# Reshaping a minibinder for a zeta toxin family protein

The starting design is a 75-residue helical minibinder, and its target is a zeta toxin family protein from Bacillota, possibly a single domain of it.

Target: MATLSDKRTPSMFVIAGVNGAGKSTLYEVHPELFSNTERINADEVLRQSGGDWRNPNDNFKAMKEVLVEINTLIATKTSFHWETTLSGNFHSLEKLLKKARKEGFEIILFYVRLESAELAYERVLRRVQKGGHGVPKEVVEKRFKRSLSNFKAIKDSGLIDTVYIYDNSTAFQLVAVESKR

Starting design: MKTDISKEQLAELVELVDNSDDDDYEKQTEAFLKKKGLIATKESVETIANFVYIVFFNGDETLEEAGATILNYLQ

The two are predicted to dock like this:
């Protein structure tokens, strides 16, 4: 497990998975890692500001605030965990991770996968029915493909110290742990 | 800051940068603006490139939404 007791080595925990994958279950499995670090979640920033997830301007504002906060935490060497779909542009993600490594961060990636984009969308629909954050179907499908592609590239990039791979297609279960030596 | 780029041109820029192997967003943005005959000051290039980066960070928007959103924040 990551060395949270080492106060001199800051940690960046990347909690990755498409919408509907079940990233929230990781907080139940790893409470010792996440309860003691700053939480960075764009959906929470949006909610706290009273924003509407259906409004792209509100989403952009939330993401801008998230990036300011992440850059501040990197600059102050403060450990944090960040939730992401990992579906953005690879070079943008790579630049952020390189910045953290330059500042001495250990980077741990938790990837929660689903077997198909169809399953991901079904789970998003259930979340919306319960009042949660929605995402258009074609966006879910694009994110599923890009998230998987980015995951493979990042895992092999040399930027990640430890990768935990979970599958949540039928039940939430750990399927692999990979460490950089 | 003065800009003359449309939301459609911003969407085109976002798509171009998203499909590029080059990670220098400012260089790509400047080249795009100059090729289109648009205002390309140091401040506008840096600002537009930064907003392209923000749109890409989580990948939450369509190209049309990205263009419109970036334009809104340029104004």
């Amino acid at each position: 497990m990551a060395t949270l007791s080492d106060k001199r080595t800051p940690s960046m925990f990347v909690i990755a998975g498409v919408n509907g994958a079940g990233k929230s279950t990781l907080y139940e499995v790893h409470p010792e890692l996440f309860s003691n670090t700053e939480r960075i979640n764009a959906d929470e920033v949006l909610r706290q500001s009273g924003g509407d997830w259906r409004n792209p301007n509100d989403n952009f504002k939330a993401m801008k605030e998230v990036l300011v906060e992440i850059n501040t935490l990197i600059a102050t060497k403060t450990s944090f965990h960040w939730e992401t779909t990992l579906s953005g542009n690879f070079h943008s993600l790579e630049k952020l991770l390189k910045k953290a490594r330059k500042e001495g961060f250990e980077i741990i990636l938790f990837y929660v996968r689903l077997e198909s984009a169809e399953l991901a969308y079904e789970r998003v629909l259930r979340r919306v029915q319960k009042g949660g954050h929605g995402v258009p179907k074609e966006v879910v499908e694009k994110r599923f493909k890009r998230s998987l592609s980015n995951f493979k590239a990042i895992k092999d990039s040399g930027l990640i110290d430890t990768v935990y791979i979970y599958d949540n297609s039928t039940a939430f279960q750990l399927v692999a742990v990979e460490s950089k030596r | 800051m003065k800009t003359d780029i449309s939301k459609e041109q911003l969407a085109e820029l976002v798509e171009l940068v998203d499909n590029s192997d080059d990670d220098d967003y400012e260089k790509q943005t400047e080249a795009f603006l100059k090729k289109k005959g648009l205002i390309a000051t140091k401040e506008s290039v840096e600002t537009i490139a930064n907003f392209v980066y923000i749109v890409f960070f989580n990948g939450d928007e369509t190209l049309e939404e990205a263009g419109a959103t970036i334009l809104n924040y340029l104004q």

All structures and binding changes described here are computational predictions, not laboratory observations.

The binder's third helix lays I54 and F57 against a largely hydrophobic surface that includes target F60, M63, L67 and W82. Its fourth helix covers target P56, N57 and F60. Polar contacts flank this core: binder D18 and Y25 hydrogen-bond to target N89, while binder D18 and D60 form salt bridges with target R146 and R143, respectively.

Each mutant is built from and compared with the baseline, meaning the best design so far.

1. D23T, F57L and N58E together send computed binding sharply down. The mutant has no reliable modelled pose, so only the old contacts offer clues. Leucine may underfill the space binder F57 occupies among target M63, L67 and W82, and N58E puts a charge where asparagine touches target M63 and hydrogen-bonds to T85. The starting design remains the baseline.

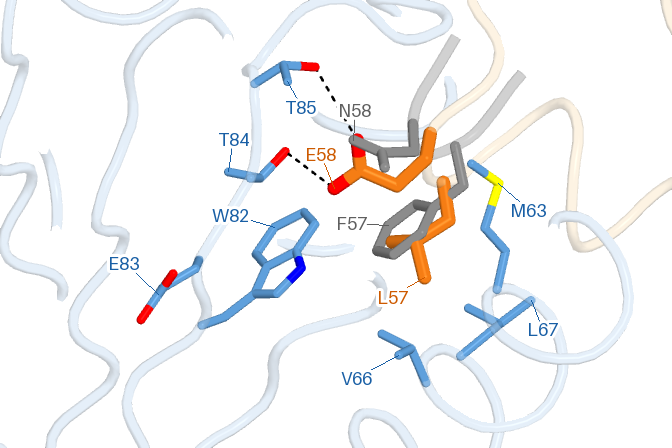
F57L and N58E near target M63, L67, W82 and T85, with old side chains gray, new ones orange and target residues blue. Only one of the repeated predictions is pictured each time, with dashes for its possible hydrogen bonds; the text goes by what most predictions agree on, which may be fewer bonds.

2. E61F is predicted to boost binding greatly. In this binder loop, glutamate only grazes target P56, F60 and R143, whereas phenylalanine settles against P56, N59 and F60. A proline and an aromatic ring make good nonpolar partners for another ring, which probably explains the gain. This mutant becomes the baseline.

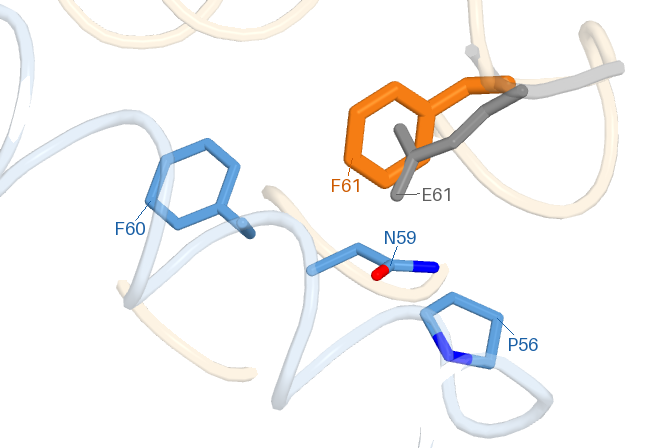
E61F beside target P56, N59 and F60.

3. With D23E, computed binding is essentially unchanged. Either acid rests on target H91 and sits near the like charge of target E94, though a backbone hydrogen bond to target K95 is lost. The extra length seems to offer nothing, and the binder keeps D23.

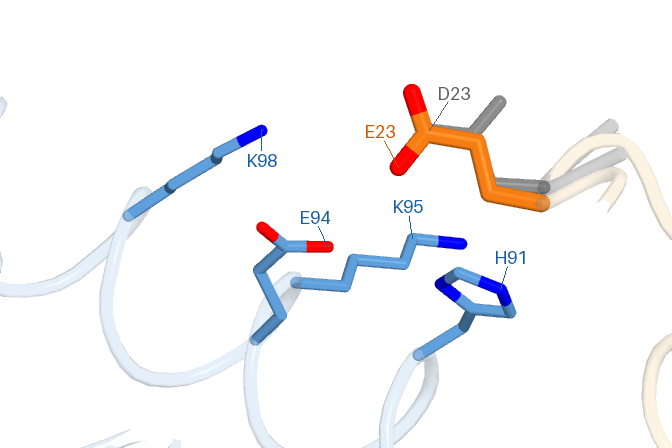
D23E with target H91, E94, K95 and K98.

4. The mutant carrying F51Y and F56L is predicted to bind better. Binder position 51 still lies against target F60, and position 56 keeps its packing and backbone hydrogen bond with target N89. The differences appear nearby: binder Y53 gains a hydrogen bond to the backbone of target S92, binder F57 trades target I70 for S92 and L93, and binder N58 loses a bond to target S87. The helix may be seating itself more favorably, though neither replacement can be credited alone. Both are carried forward.

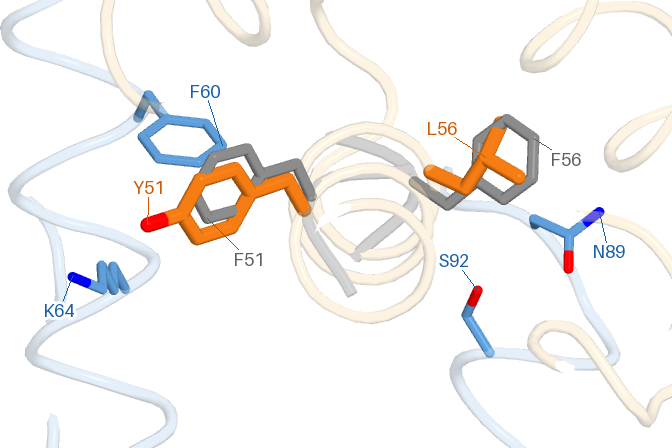
F51Y and F56L with target F60, K64, N89 and S92.

5. Combining N58S, T69V and Y73E makes computed binding go up. Serine preserves the contact with target M63. Valine, shaped like threonine but nonpolar, touches target P56 and N57 as well as F60. Glutamate gives up tyrosine's contacts with target N57 but forms salt bridges with target K61 and K64. Broader packing and charge pairing could both contribute, and all three replacements join the baseline.

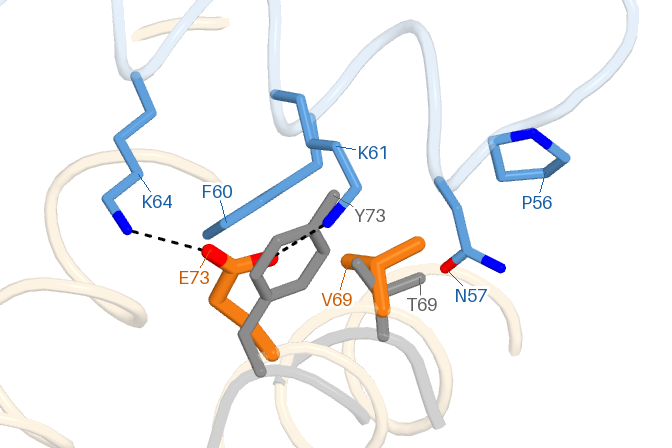
T69V and Y73E alongside target P56, N57, F60, K61 and K64.

6. F61D, V69F and E73L are predicted to diminish binding severely, and none is kept. No dependable pose emerges. Plausibly, aspartate forfeits the ring's packing on target P56 and F60, and phenylalanine crowds the valine site. Leucine also cannot pair with the target's lysines.

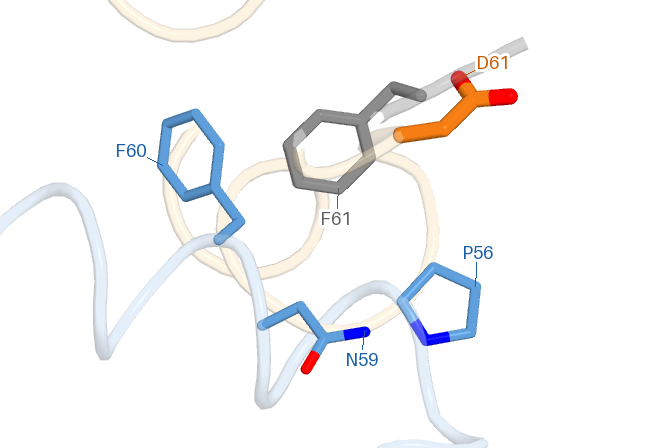
F61D laid onto the earlier design's pose, near target P56, N59 and F60.

7. V69L alone takes computed binding down. Leucine touches the same target residues as valine, P56, N57 and F60, but binder N72 loses contact with target N57, binder E73 loses its salt bridge to target K61, and binder D60 stops packing against target R143. The larger side chain may nudge the binder out of place, so valine stays.

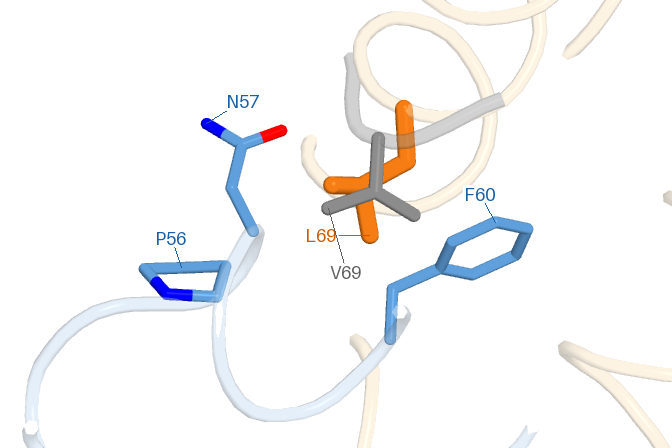
V69L against target P56, N57 and F60.

8. D60S, E65D and E73G leave computed binding about level. Serine swaps the salt bridge and packing with target R143 for a backbone hydrogen bond, aspartate still touches target P56, and glycine loses target F60, K61 and K64. A new hydrogen bond from binder Y51 to target K64 may compensate, or those salt bridges may simply be worth little. The baseline stands.

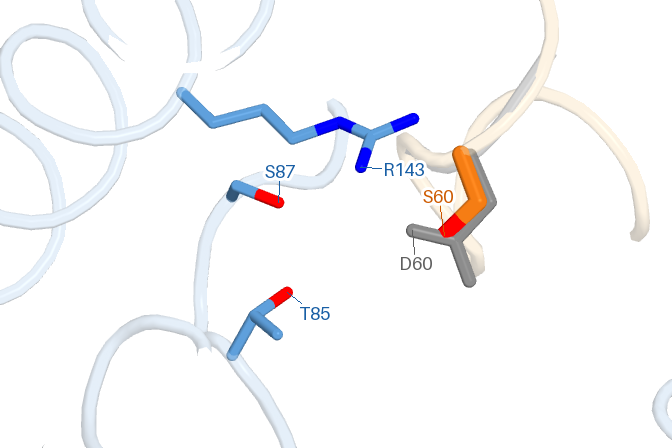
D60S near target T85, S87 and R143.

9. With Y53R and D60E, the design is predicted to bind worse. Binder Y53 lies against target L67, S92 and K95 and hydrogen-bonds to the S92 backbone. Arginine loses all of this and brings a positive charge close to that lysine. Glutamate retains the salt bridge with target R143 and adds hydrogen bonds, including one to target T85, so Y53R looks the likelier cause. Neither is adopted.

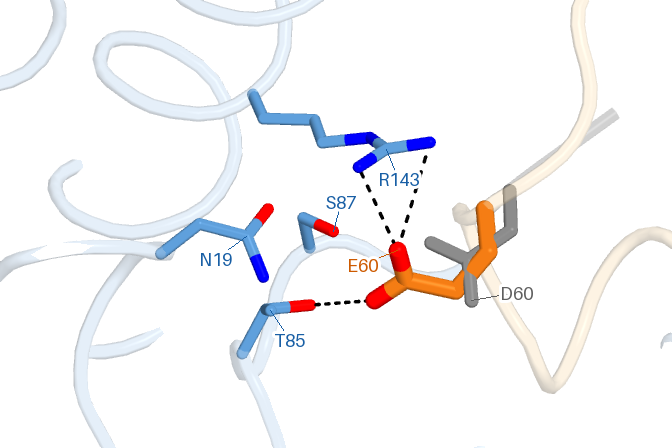
D60E among target N19, T85, S87 and R143.

10. Pairing D18Y with V69L is predicted to diminish binding. Tyrosine only brushes target N89, giving up aspartate's hydrogen bonds there and its salt bridge to target R146. Neighboring contacts with target H91 and N89 also disappear. Leucine keeps valine's partners, but since it is unfavorable by itself, the cost of D18Y is uncertain. Both are dropped.

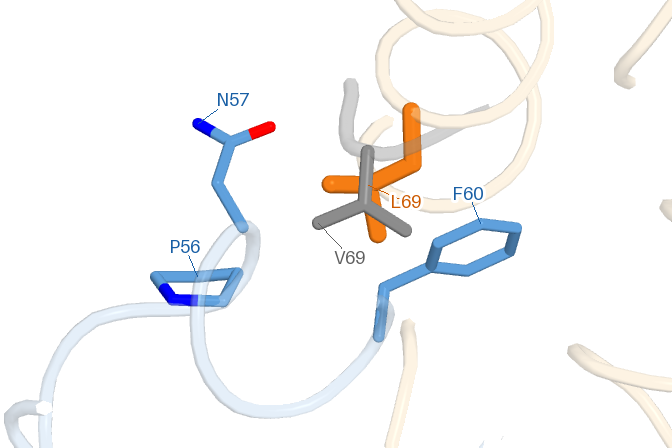
V69L with target P56, N57 and F60.

11. D21N plus V69R drives computed binding far down, and the baseline holds. Asparagine loses the backbone hydrogen bond to target H91. Arginine still reaches target P56, N57 and F60, but as in mutant 7, binder N72 and E73 let go of target N57 and K61. Excess bulk may again be at work, now with a positive charge on a lysine-bearing face of the target.

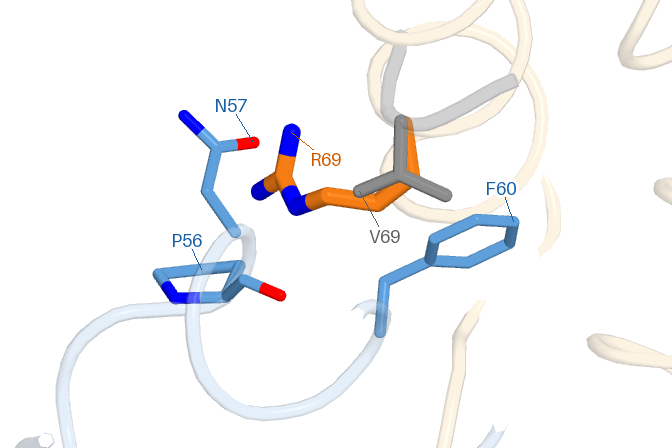
V69R beside target P56, N57 and F60.

12. S20T makes no appreciable difference to computed binding. Both side chains merely skim target H91, and binder D21 exchanges one kind of hydrogen bond to that histidine for another. The added methyl group apparently has little to touch, so serine remains.

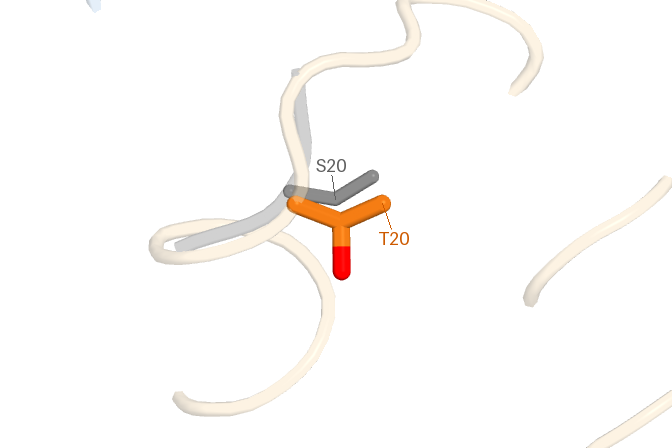
S20T, with no target residue close enough to be drawn.

13. The mutant with D22H, F61L and E65L is predicted to bind worse and is set aside. Binder position 22 has no lasting target contact either way. Leucine at 61 hardly reaches the target, and leucine at 65 loses glutamate's contact with target P56. Some contacts with target N89, H91 and R143 go too. Given mutant 2, losing the aromatic ring is a reasonable suspect.

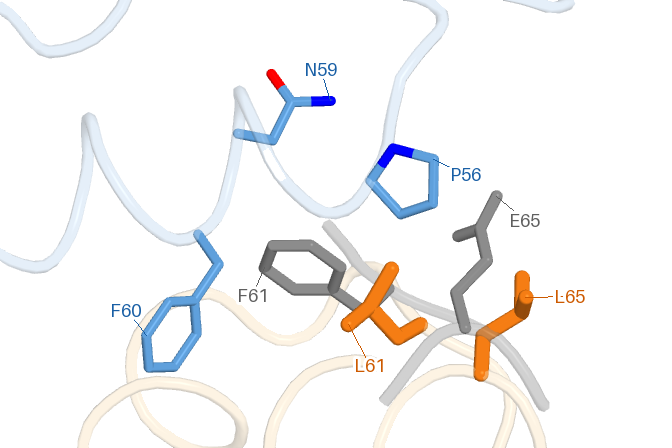
F61L and E65L near target P56, N59 and F60.

14. Under Y25Q, F57V and F61L, computed binding goes down. Glutamine maintains hydrogen bonds to target N89 and S92 but misses the S92 backbone. Valine falls short of target W82 and L96, and leucine no longer meets target F60. Each replacement removes a ring, so shorter reach may be the shared problem. None is retained.

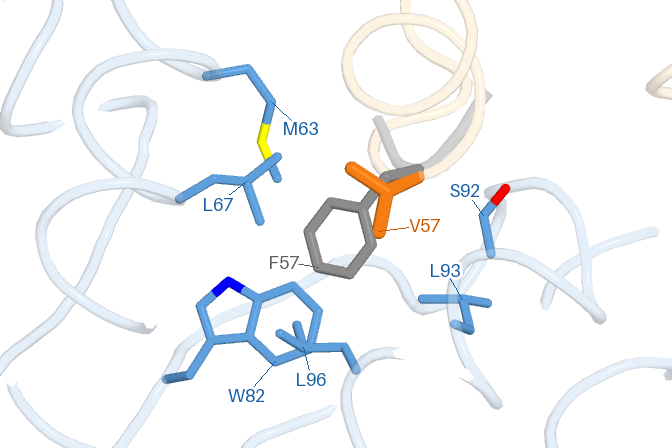
F57V among target M63, L67, W82, S92, L93 and L96.

15. With L56M and E65I, the design is predicted to bind about as well as the baseline, which stays. Methionine preserves the packing and backbone hydrogen bond with target N89, the latter needing no particular side chain, and isoleucine touches target P56 as glutamate does. A few other contacts with target H91 and N89 vanish at no evident cost.

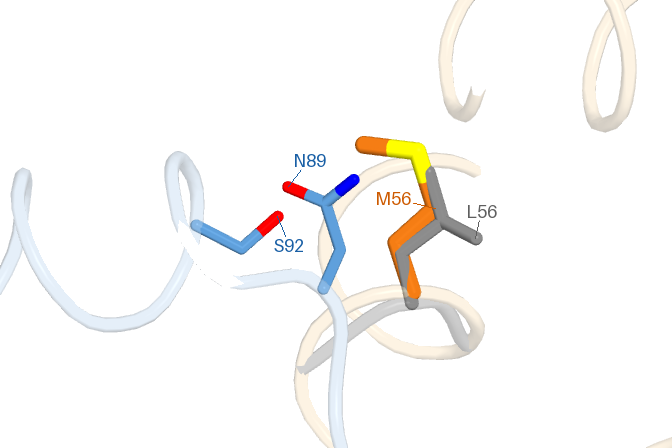
L56M next to target N89 and S92.

The best design overall is mutant 5, which carries F51Y, F56L, N58S, E61F, T69V and Y73E. It is predicted to bind far better than the start, with a confidently modelled interface.

Final design: MKTDISKEQLAELVELVDNSDDDDYEKQTEAFLKKKGLIATKESVETIANYVYIVLFSGDFTLEEAGAVILNELQ

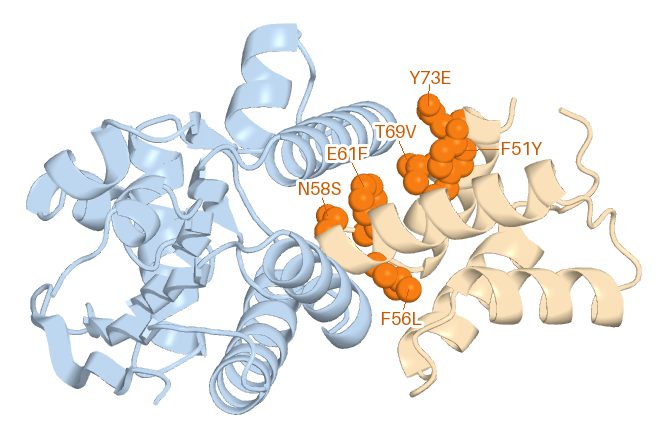
The whole final complex, with the target pale blue, the binder pale orange and side chains that differ from the start as orange spheres.

For this target, the predictions favor well-fitted nonpolar packing. The clearest case is phenylalanine at binder position 61, against target P56, N59 and F60. Binder I54 and F57 cover the patch around target M63 and L67, with F57 reaching W82 and L96. Position 69 appears to need something compact, such as valine. Around target N89 and S92, the models favor keeping the hydrogen-bonding binder residues D18, Y25 and Y53, although the evidence for these, as for F57, comes from combined replacements.

Binder positions 20, 23, 56, 60, 65 and 73 look more tolerant, and acids facing the target's K61, K64 and R143 seem compatible but dispensable. The predictions argue against shrinking the rings at binder positions 57 and 61, putting an acid at 61, adding bulk at 69, or pointing a positive charge at target K95.